The starting design is a 77-residue helical minibinder that lays its second and third helices against a largely helical face of the target, a DUF4286 domain-containing protein from Alphaproteobacteria.

Target sequence: MKKFISVGMLLFPSKGDQKMWLEKWDTFYSPKAIEFLKKNGQLNQRILLEKNIELIRTIVIWEYESEEAYKKCQAFHSNWSKFENNFTAKYQIFRVEEASSWS

Starting binder: SLERVMKRLEELMKDASEKTRKQFEGMIKNAFDVYDEYLKNKNSDDSEKRKEYEEIVYFVLENILELLEERVRRENS

A model of the two together, with the target as the first chain:
């Protein structure tokens, strides 16, 4: 089974902007929304905060069981940018492939 | 039903600020745009696939409704 993985990286101009972004994220990704995403093949969604005092960086990891699952879930995810109201964070998104892991 | 959700959205929009209306109208439009794009790309006669995508759009619209309800409540409190 080949997972579909996306990684997002955001640089915020302030910790206040990061906090507001996280609050809007929690509102948009309610427990009901999370249940819907899981039903449609999303495996997980992780928000990681860098502990660097010089940069205010957030990393988001999305994993899906397949590209089709990704496309179905994008019907929901695609509204996030309109809901967050276009904060001034610099945003990059990468499609990546898992090279190795253990658990 | 979809009809109920759309009617409720219209009612709530009357109590929303102009900024909120524009934001949520954009979210509603995007939900339908994504659905239309999917149907074009699939070109499917599969009724199960069509039903699956209708259920997804319905959930997205219900989610927009819940977000709008909370937004209007906060604006009017």
């Amino acid at each position: 089974m080949k997972k579909f993985i996306s990684v997002g990286m955001l640089l915020f101009p302030s910790k206040g902007d990061q906090k507001m972004w996280l609050e809007k994220w929690d509102t948009f990704y309610s427990p009901k929304a999370i249940e819907f995403l899981k039903k449609n093949g999303q495996l997980n969604q992780r928000i990681l905060l860098e502990k660097n005092i010089e940069l205010i960086r957030t990393i988001v990891i999305w994993e899906y069981e397949s590209e089709e699952a990704y496309k179905k879930c994008q019907a929901f995810h695609s509204n996030w940018s309109k809901f967050e109201n276009n904060f001034t964070a610099k945003y990059q998104i990468f499609r990546v492939e898992e090279a190795s892991s253990w658990s | 039903s979809l009809e109920r959700v759309m009617k409720r959205l219209e009612e709530l929009m009357k109590d929303a600020s102009e900024k909120t209306r524009k934001q949520f109208e954009g979210m509603i439009k995007n939900a339908f745009d994504v659905y239309d794009e999917y149907l074009k790309n699939k070109n499917s006669d599969d009724s199960e696939k069509r039903k699956e995508y209708e259920e997804i759009v319905y959930f997205v619209l219900e989610n927009i409704l819940e977000l709008l309800e909370e937004r209007v409540r906060r604006e009017n409190s």

On the binder's helix 3, I56, F59, V60 and L67 cover a hydrophobic patch that includes the target's F28, F36 and F76, while E52 and E66 form salt bridges with the target's K72 and K32. From helix 2, Q23, M27 and N30 meet the target's surface between S78 and F83. All structures and outcomes here are computed, and no affinity has been measured. Each candidate is compared with the parent, the best design up to that point.

Candidate 1 changes Q to E at position 23, Y to Q at 53 and I to P at 64. Its predicted complex is tighter than the starting design's. Q23 hydrogen bonds to the backbone of the target's K82 and F83, whereas E23 lies against F83 and forms a salt bridge with the target's K24. Q53 gives up the tyrosine's contact with the target's K72, and position 64 only grazes the target either way. The new charge pair is a plausible source of the gain, though no replacement is tested alone. This becomes the parent.

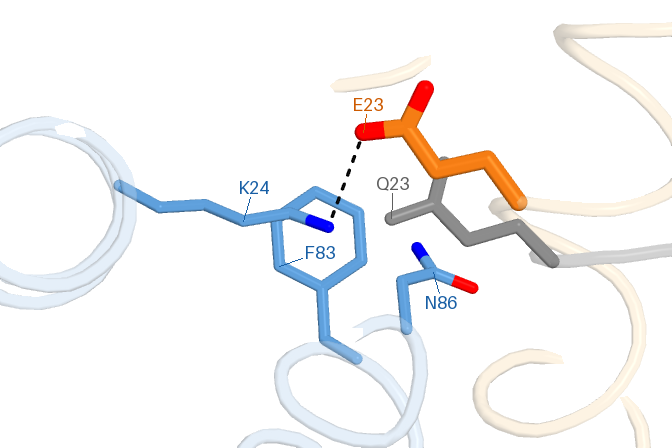
Q to E at position 23 near the target's K24, F83 and N86, with the old binder laid onto the new pose, the old side chain gray, the new one orange and target residues blue. Each close-up shows one of several predicted models, with close polar atoms joined by dashes; the description keeps to bonds found in a majority of the models.

Candidate 2 changes E to M at position 23, V to L at 60 and L to I at 67. The predicted binding outlook is strongly negative. No reliable pose emerges, so only the parent's contacts offer clues. Methionine cannot pair with the target's K24, and leucine adds bulk where V60 already fits against the target's A75 and F76.

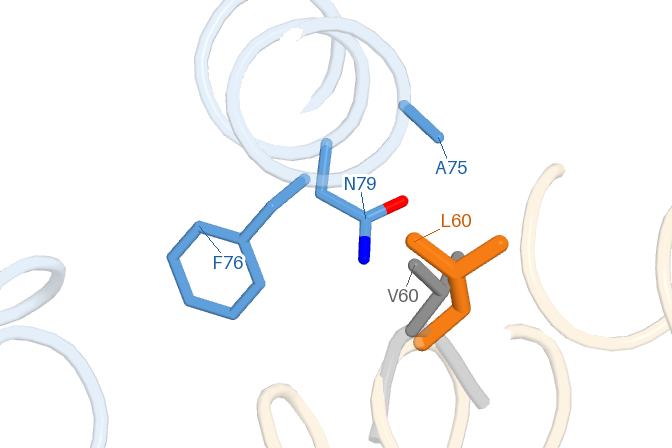
V to L at position 60, beside the target's A75, F76 and N79.

With E to Y at position 23, M to N at 27 and V to N at 60, candidate 3 is expected to bind much less tightly. Y23 trades the salt bridge to the target's K24 for a hydrogen bond, and both new asparagines hydrogen bond to the target's N79. However, N27 lacks the methionine's contact with the target's F28, and N60 puts an amide against A75 and F76. The added bonds may not repay the cost of burying polar groups.

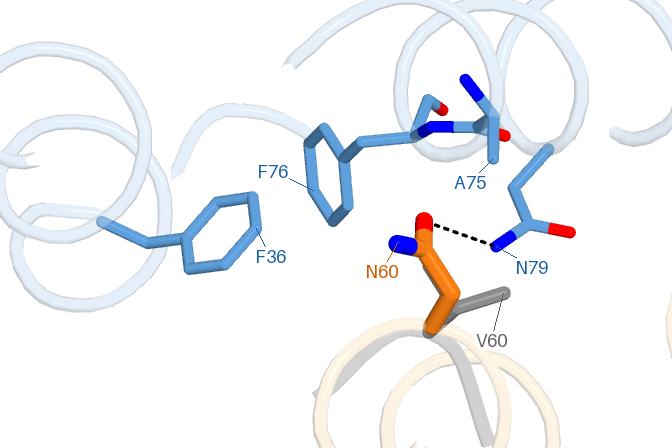
V to N at position 60, with the target's F36, A75, F76 and N79.

For candidate 4, with E to Y at position 23, E to I at 55 and N to H at 63, predicted binding falls steeply. Its placement on the target is uncertain. It removes the acids that pair with the target's K24 and K39, and puts a ring where N63 sits against the target's F28 and F76 and hydrogen bonds to N79.

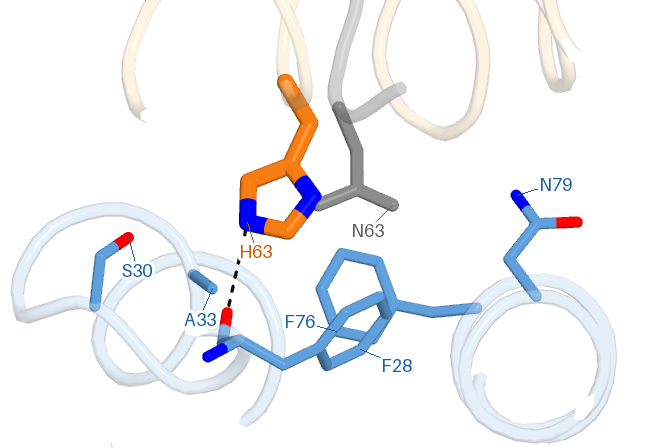
N to H at position 63, among the target's F28, S30, A33, F76 and N79.

Following M to L at position 27, F to N at 59 and N to G at 63, candidate 5 is predicted to hold the target far worse than the parent does. The model finds no convincing arrangement. Losing the ring that covers the target's A33, F36 and F76, along with the whole side chain at 63, probably hollows out the interface. Glycine also tends to destabilize helices.

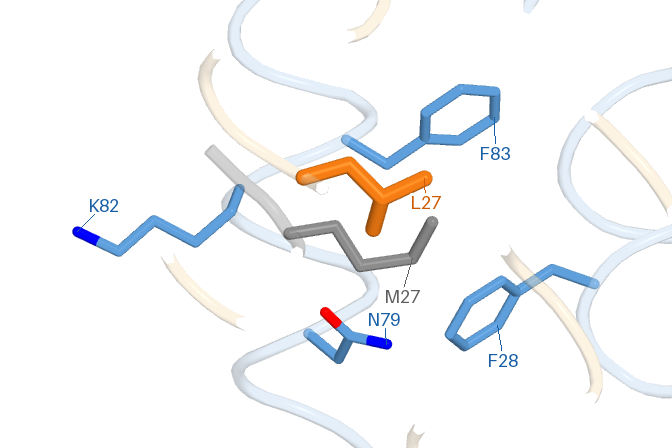
M to L at position 27, near the target's F28, N79, K82 and F83.

Candidate 6 changes K to H at position 22, E to R at 23 and V to I at 34. Its modelled complex is much looser. Position 22 has no stable target contact before or after, and I34 meets the target's A75 as valine does. R23 brings a positive charge next to the target's K24, so turning attraction into repulsion is the likeliest cause. The binder's E66 also loses its salt bridge to the target's K32.

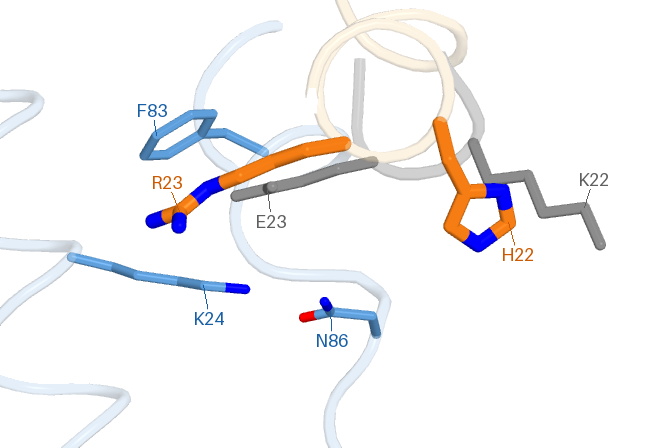
E to R at position 23 and K to H at 22, with the target's K24, F83 and N86.

Candidate 7 changes E to R at position 23, M to D at 27 and N to L at 63. The outlook for predicted binding is far poorer. There is no dependable pose to inspect. Besides repeating the charge reversal, it places an acid where M27 lies against the target's F28 and F83, and removes the hydrogen-bonding amide at 63.

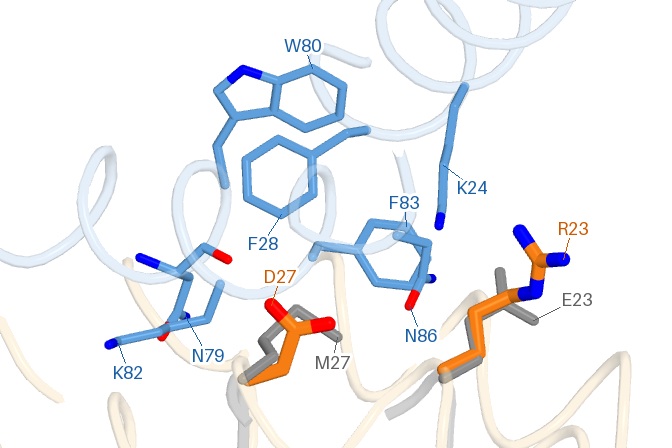
M to D at position 27 and E to R at 23, laid onto the parent's pose near the target's K24, F28, N79, K82 and F83.

With F to L at position 24, I to R at 56 and N to I at 63, candidate 8 is expected to bind far more weakly. It does not settle into a clear pose. In the parent, F24 rests on the target's F83, and I56 on its F36 and K72. Arginine at 56 would bring charge to a hydrophobic contact beside a lysine, which seems a poor match.

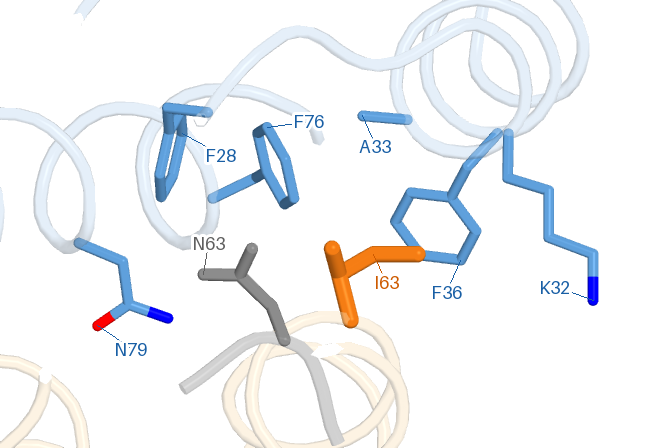
N to I at position 63, with the target's F28, K32, A33, F36, F76 and N79.

For candidate 9, with E to Q at position 55, F to W at 59 and E to W at 66, predicted binding drops sharply. The salt bridges to the target's K39 and K32 disappear. W59, although larger, loses the target's A33 and F76, and the binder's I56 and V60 come away from the target's F36 and F76 respectively. The bigger ring may be propping the surfaces apart.

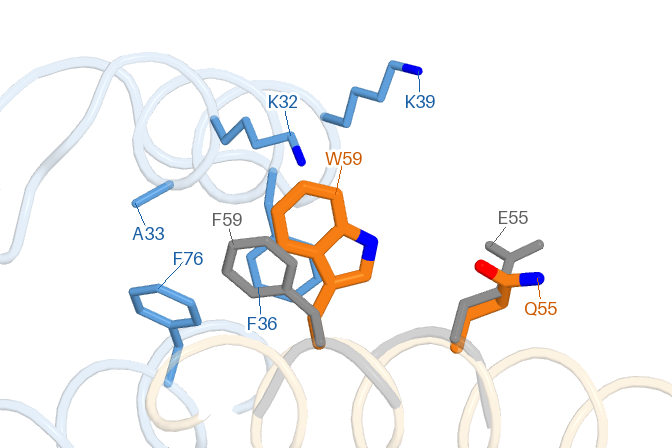
F to W at position 59 and E to Q at 55, beside the target's K32, A33, F36, K39 and F76.

Following K to I at position 22, E to D at 66 and L to F at 67, candidate 10 is predicted to bind far worse. Position 22 stays out of the interface, and the shorter D66 misses the target's K32 in this model. F67 adds the target's T27 to its contact with F28, but the binder's M27 loses F28, so the ring may be gaining ground at a neighbor's expense.

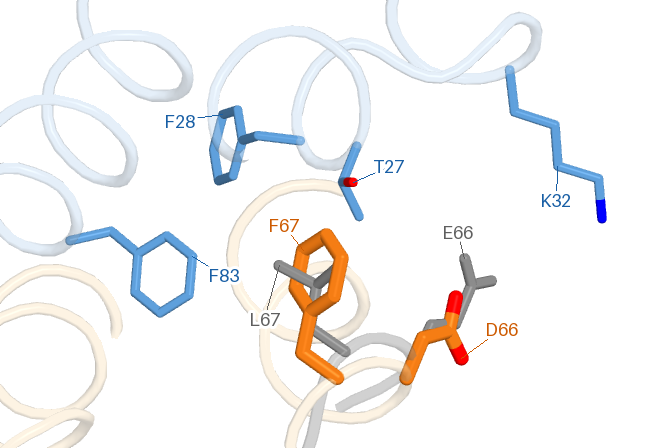
L to F at position 67 and E to D at 66, near the target's T27, F28, K32 and F83.

Candidate 11 changes F to M at position 59, L to I at 67 and E to Q at 69. The predicted complex is tighter than the parent's. M59 keeps the target's K32, F36 and F76 while releasing A33, I67 reaches the target's T27 as well as F28, and position 69 stays clear of the target. The binder's N63 shifts its hydrogen bond from the target's N79 to the backbone of F28. Flexible methionine may let the helix seat better, but the credit is shared. This is the new parent.

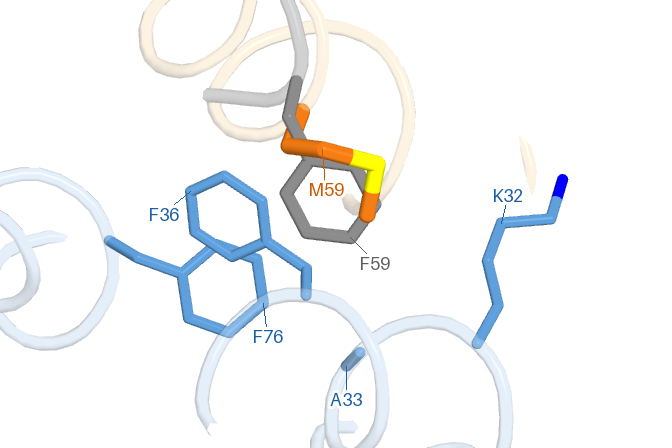
F to M at position 59, against the target's K32, A33, F36 and F76.

Candidate 12 changes F to V at position 24, A to Y at 31 and M to Q at 59. The predicted outlook is heavily unfavorable, and no trustworthy pose results. Valine may fall short of the target's F83, tyrosine needs far more room than alanine near the target's N79, and glutamine offers a polar tip to its F36 and F76.

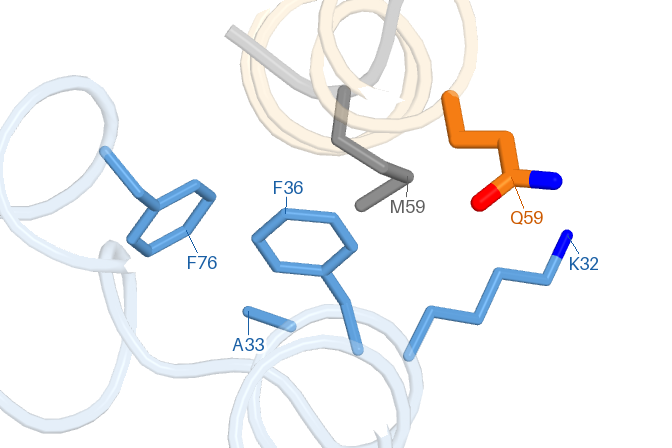
M to Q at position 59, with the target's K32, A33, F36 and F76.

With F to Y at position 24, E to N at 52 and V to E at 60, candidate 13 is expected to bind much less tightly. Its docking is unresolved. N52 cannot keep the salt bridge to the target's K72, and E60 would bury a charge against the target's A75 and F76, which is usually costly.

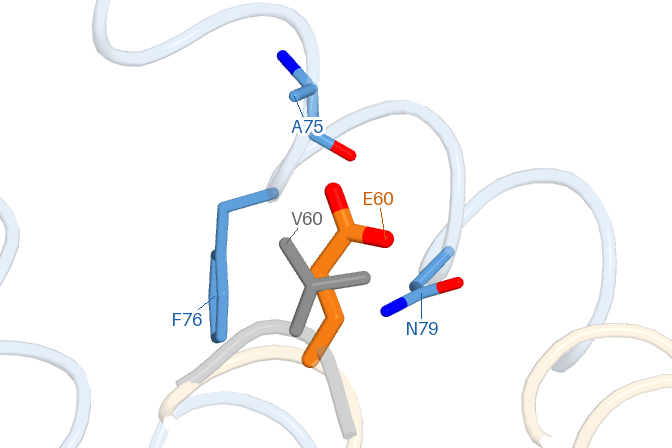
V to E at position 60, near the target's A75, F76 and N79.

For candidate 14, with E to K at position 55, P to V at 64 and E to M at 66, predicted binding declines greatly. K55 and M66 only brush the target, and the salt bridges to its K39 and K32 are gone. V64 is as peripheral as the proline, though the binder's V60 loses its contacts with the target's A75 and N79. The missing charge pairs probably contribute.

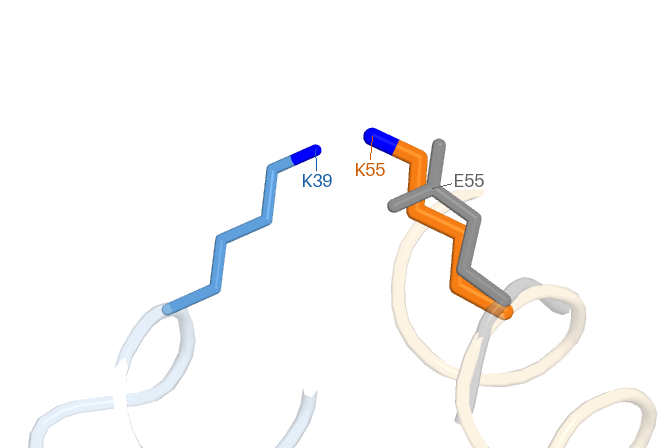
E to K at position 55, beside the target's K39.

Following E to F at position 55, N to Q at 63 and E to Q at 66, candidate 15 is predicted to bind worse than the parent. The same salt bridges go, but F55 now rests on the target's F36, and Q63 keeps the backbone hydrogen bond to the target's F28 while also packing against that residue. This packing may explain why the setback is smaller than candidate 14's.

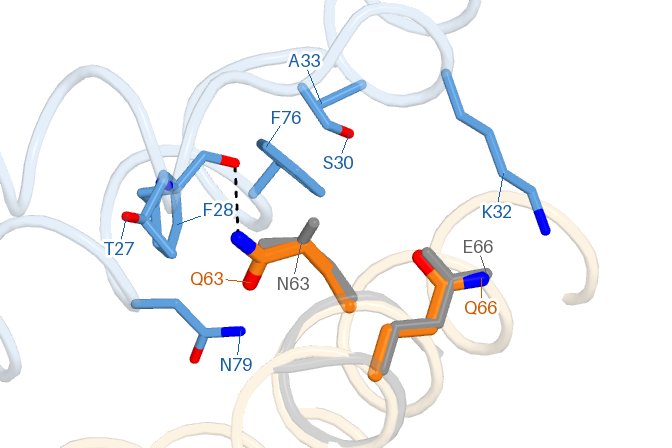
N to Q at position 63 and E to Q at 66, with the target's T27, F28, S30, K32 and F76.

Candidate 16 changes E to A at position 48, V to L at 60 and N to H at 63. Its modelled complex is far looser. Position 48 lies outside the interface, L60 retains the valine's contacts, and H63 keeps the hydrogen bond to the backbone of the target's F28. The binder's I67 slips off the target's T27, but the contacts hardly account for so large a loss.

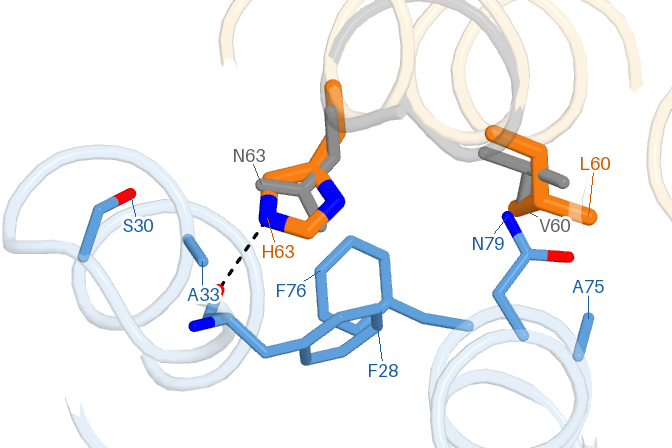
N to H at position 63 and V to L at 60, near the target's F28, A75, F76 and N79.

Candidate 17 changes K to A at position 14, M to F at 59 and V to L at 60. The predicted binding outlook is much worse. Position 14, on helix 1, does not engage the target, F59 regains the target's A33, and L60 keeps the same partners. No lost contact explains the result, though two enlarged side chains might crowd the target's F76.

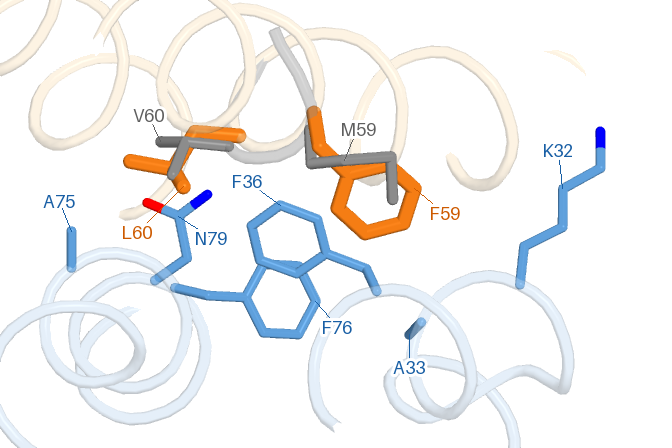
M to F at position 59 and V to L at 60, with the target's A33, F36, A75 and F76.

With A to L at position 31, I to A at 56 and I to V at 67, candidate 18 is expected to bind far less tightly. The model cannot place it with confidence. Shortening 56 and 67 probably weakens the packing on the target's F36 and F28, while leucine at 31 may crowd the target's N79.

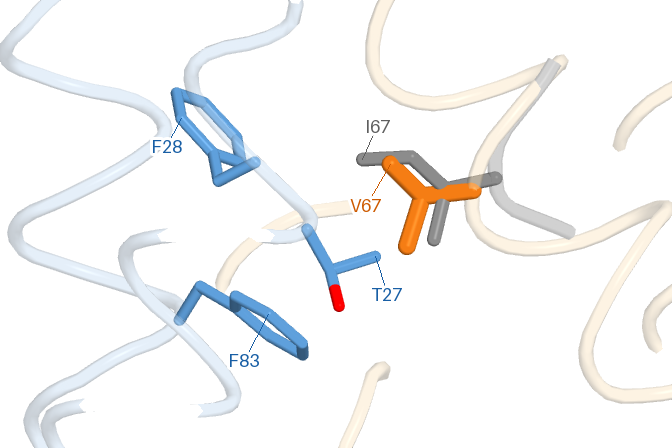
I to V at position 67, beside the target's T27, F28 and F83.

For candidate 19, with M to F at position 59, V to L at 60 and E to D at 66, predicted binding falls a long way. F59 and L60 make the same contacts as in candidate 17, and this time D66 does reach the target's K32, so the contacts again leave the loss unexplained. Every candidate with leucine at 60 fares badly, which suggests a shape mismatch without isolating it.

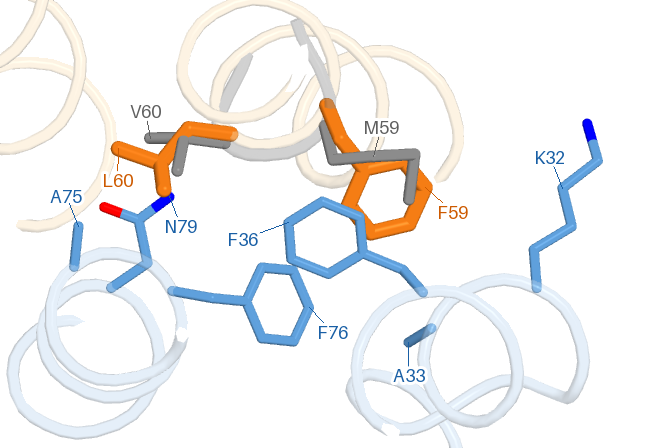
M to F at position 59 and V to L at 60, among the target's K32, F36, F76 and N79.

The best design overall is candidate 11, which carries E23, Q53 and P64 forward from candidate 1 and adds M59, I67 and Q69. Its interface is modelled with confidence, and it is predicted to bind far better than the starting design.

Final binder: SLERVMKRLEELMKDASEKTRKEFEGMIKNAFDVYDEYLKNKNSDDSEKRKEQEEIVYMVLENPLEILQERVRRENS

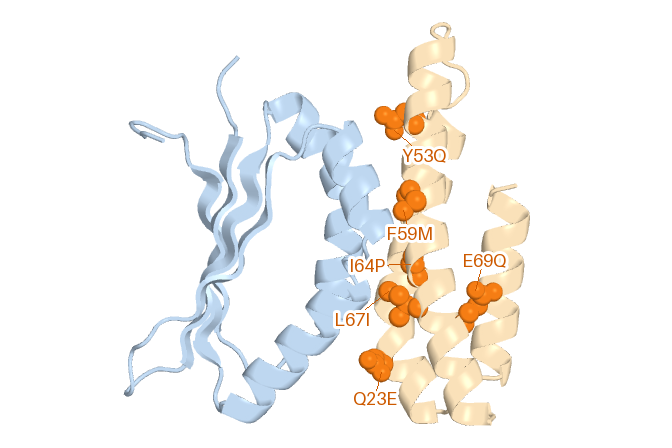
The final complex, with the target pale blue, the binder pale orange and the side chains that differ from the start as orange spheres.

Against this target, the predictions favor a closely fitted hydrophobic center edged with acids, although replacements always come in groups and each preference is an inference. On the binder's helix 3, the favored set is I56, M59, V60 and I67, medium-sized nonpolar side chains covering the target's F36, F76 and F28. On helix 2, the binder's F24 and M27 cover the target's F83, and position 31 stays small. The binder's N30 supplies hydrogen bonds to the target's S78 and N79, and its N63 to the backbone of the target's F28. Around the edge, glutamates at binder positions 23, 52, 55 and 66 pair with the target's K24, K72, K39 and K32 respectively.

The predictions disfavor neutralizing or reversing those acids, putting polar or charged side chains at 27, 56, 59 or 60, and replacing N63. They also weigh against extra bulk at 59 and 60, even when every contact appears to survive.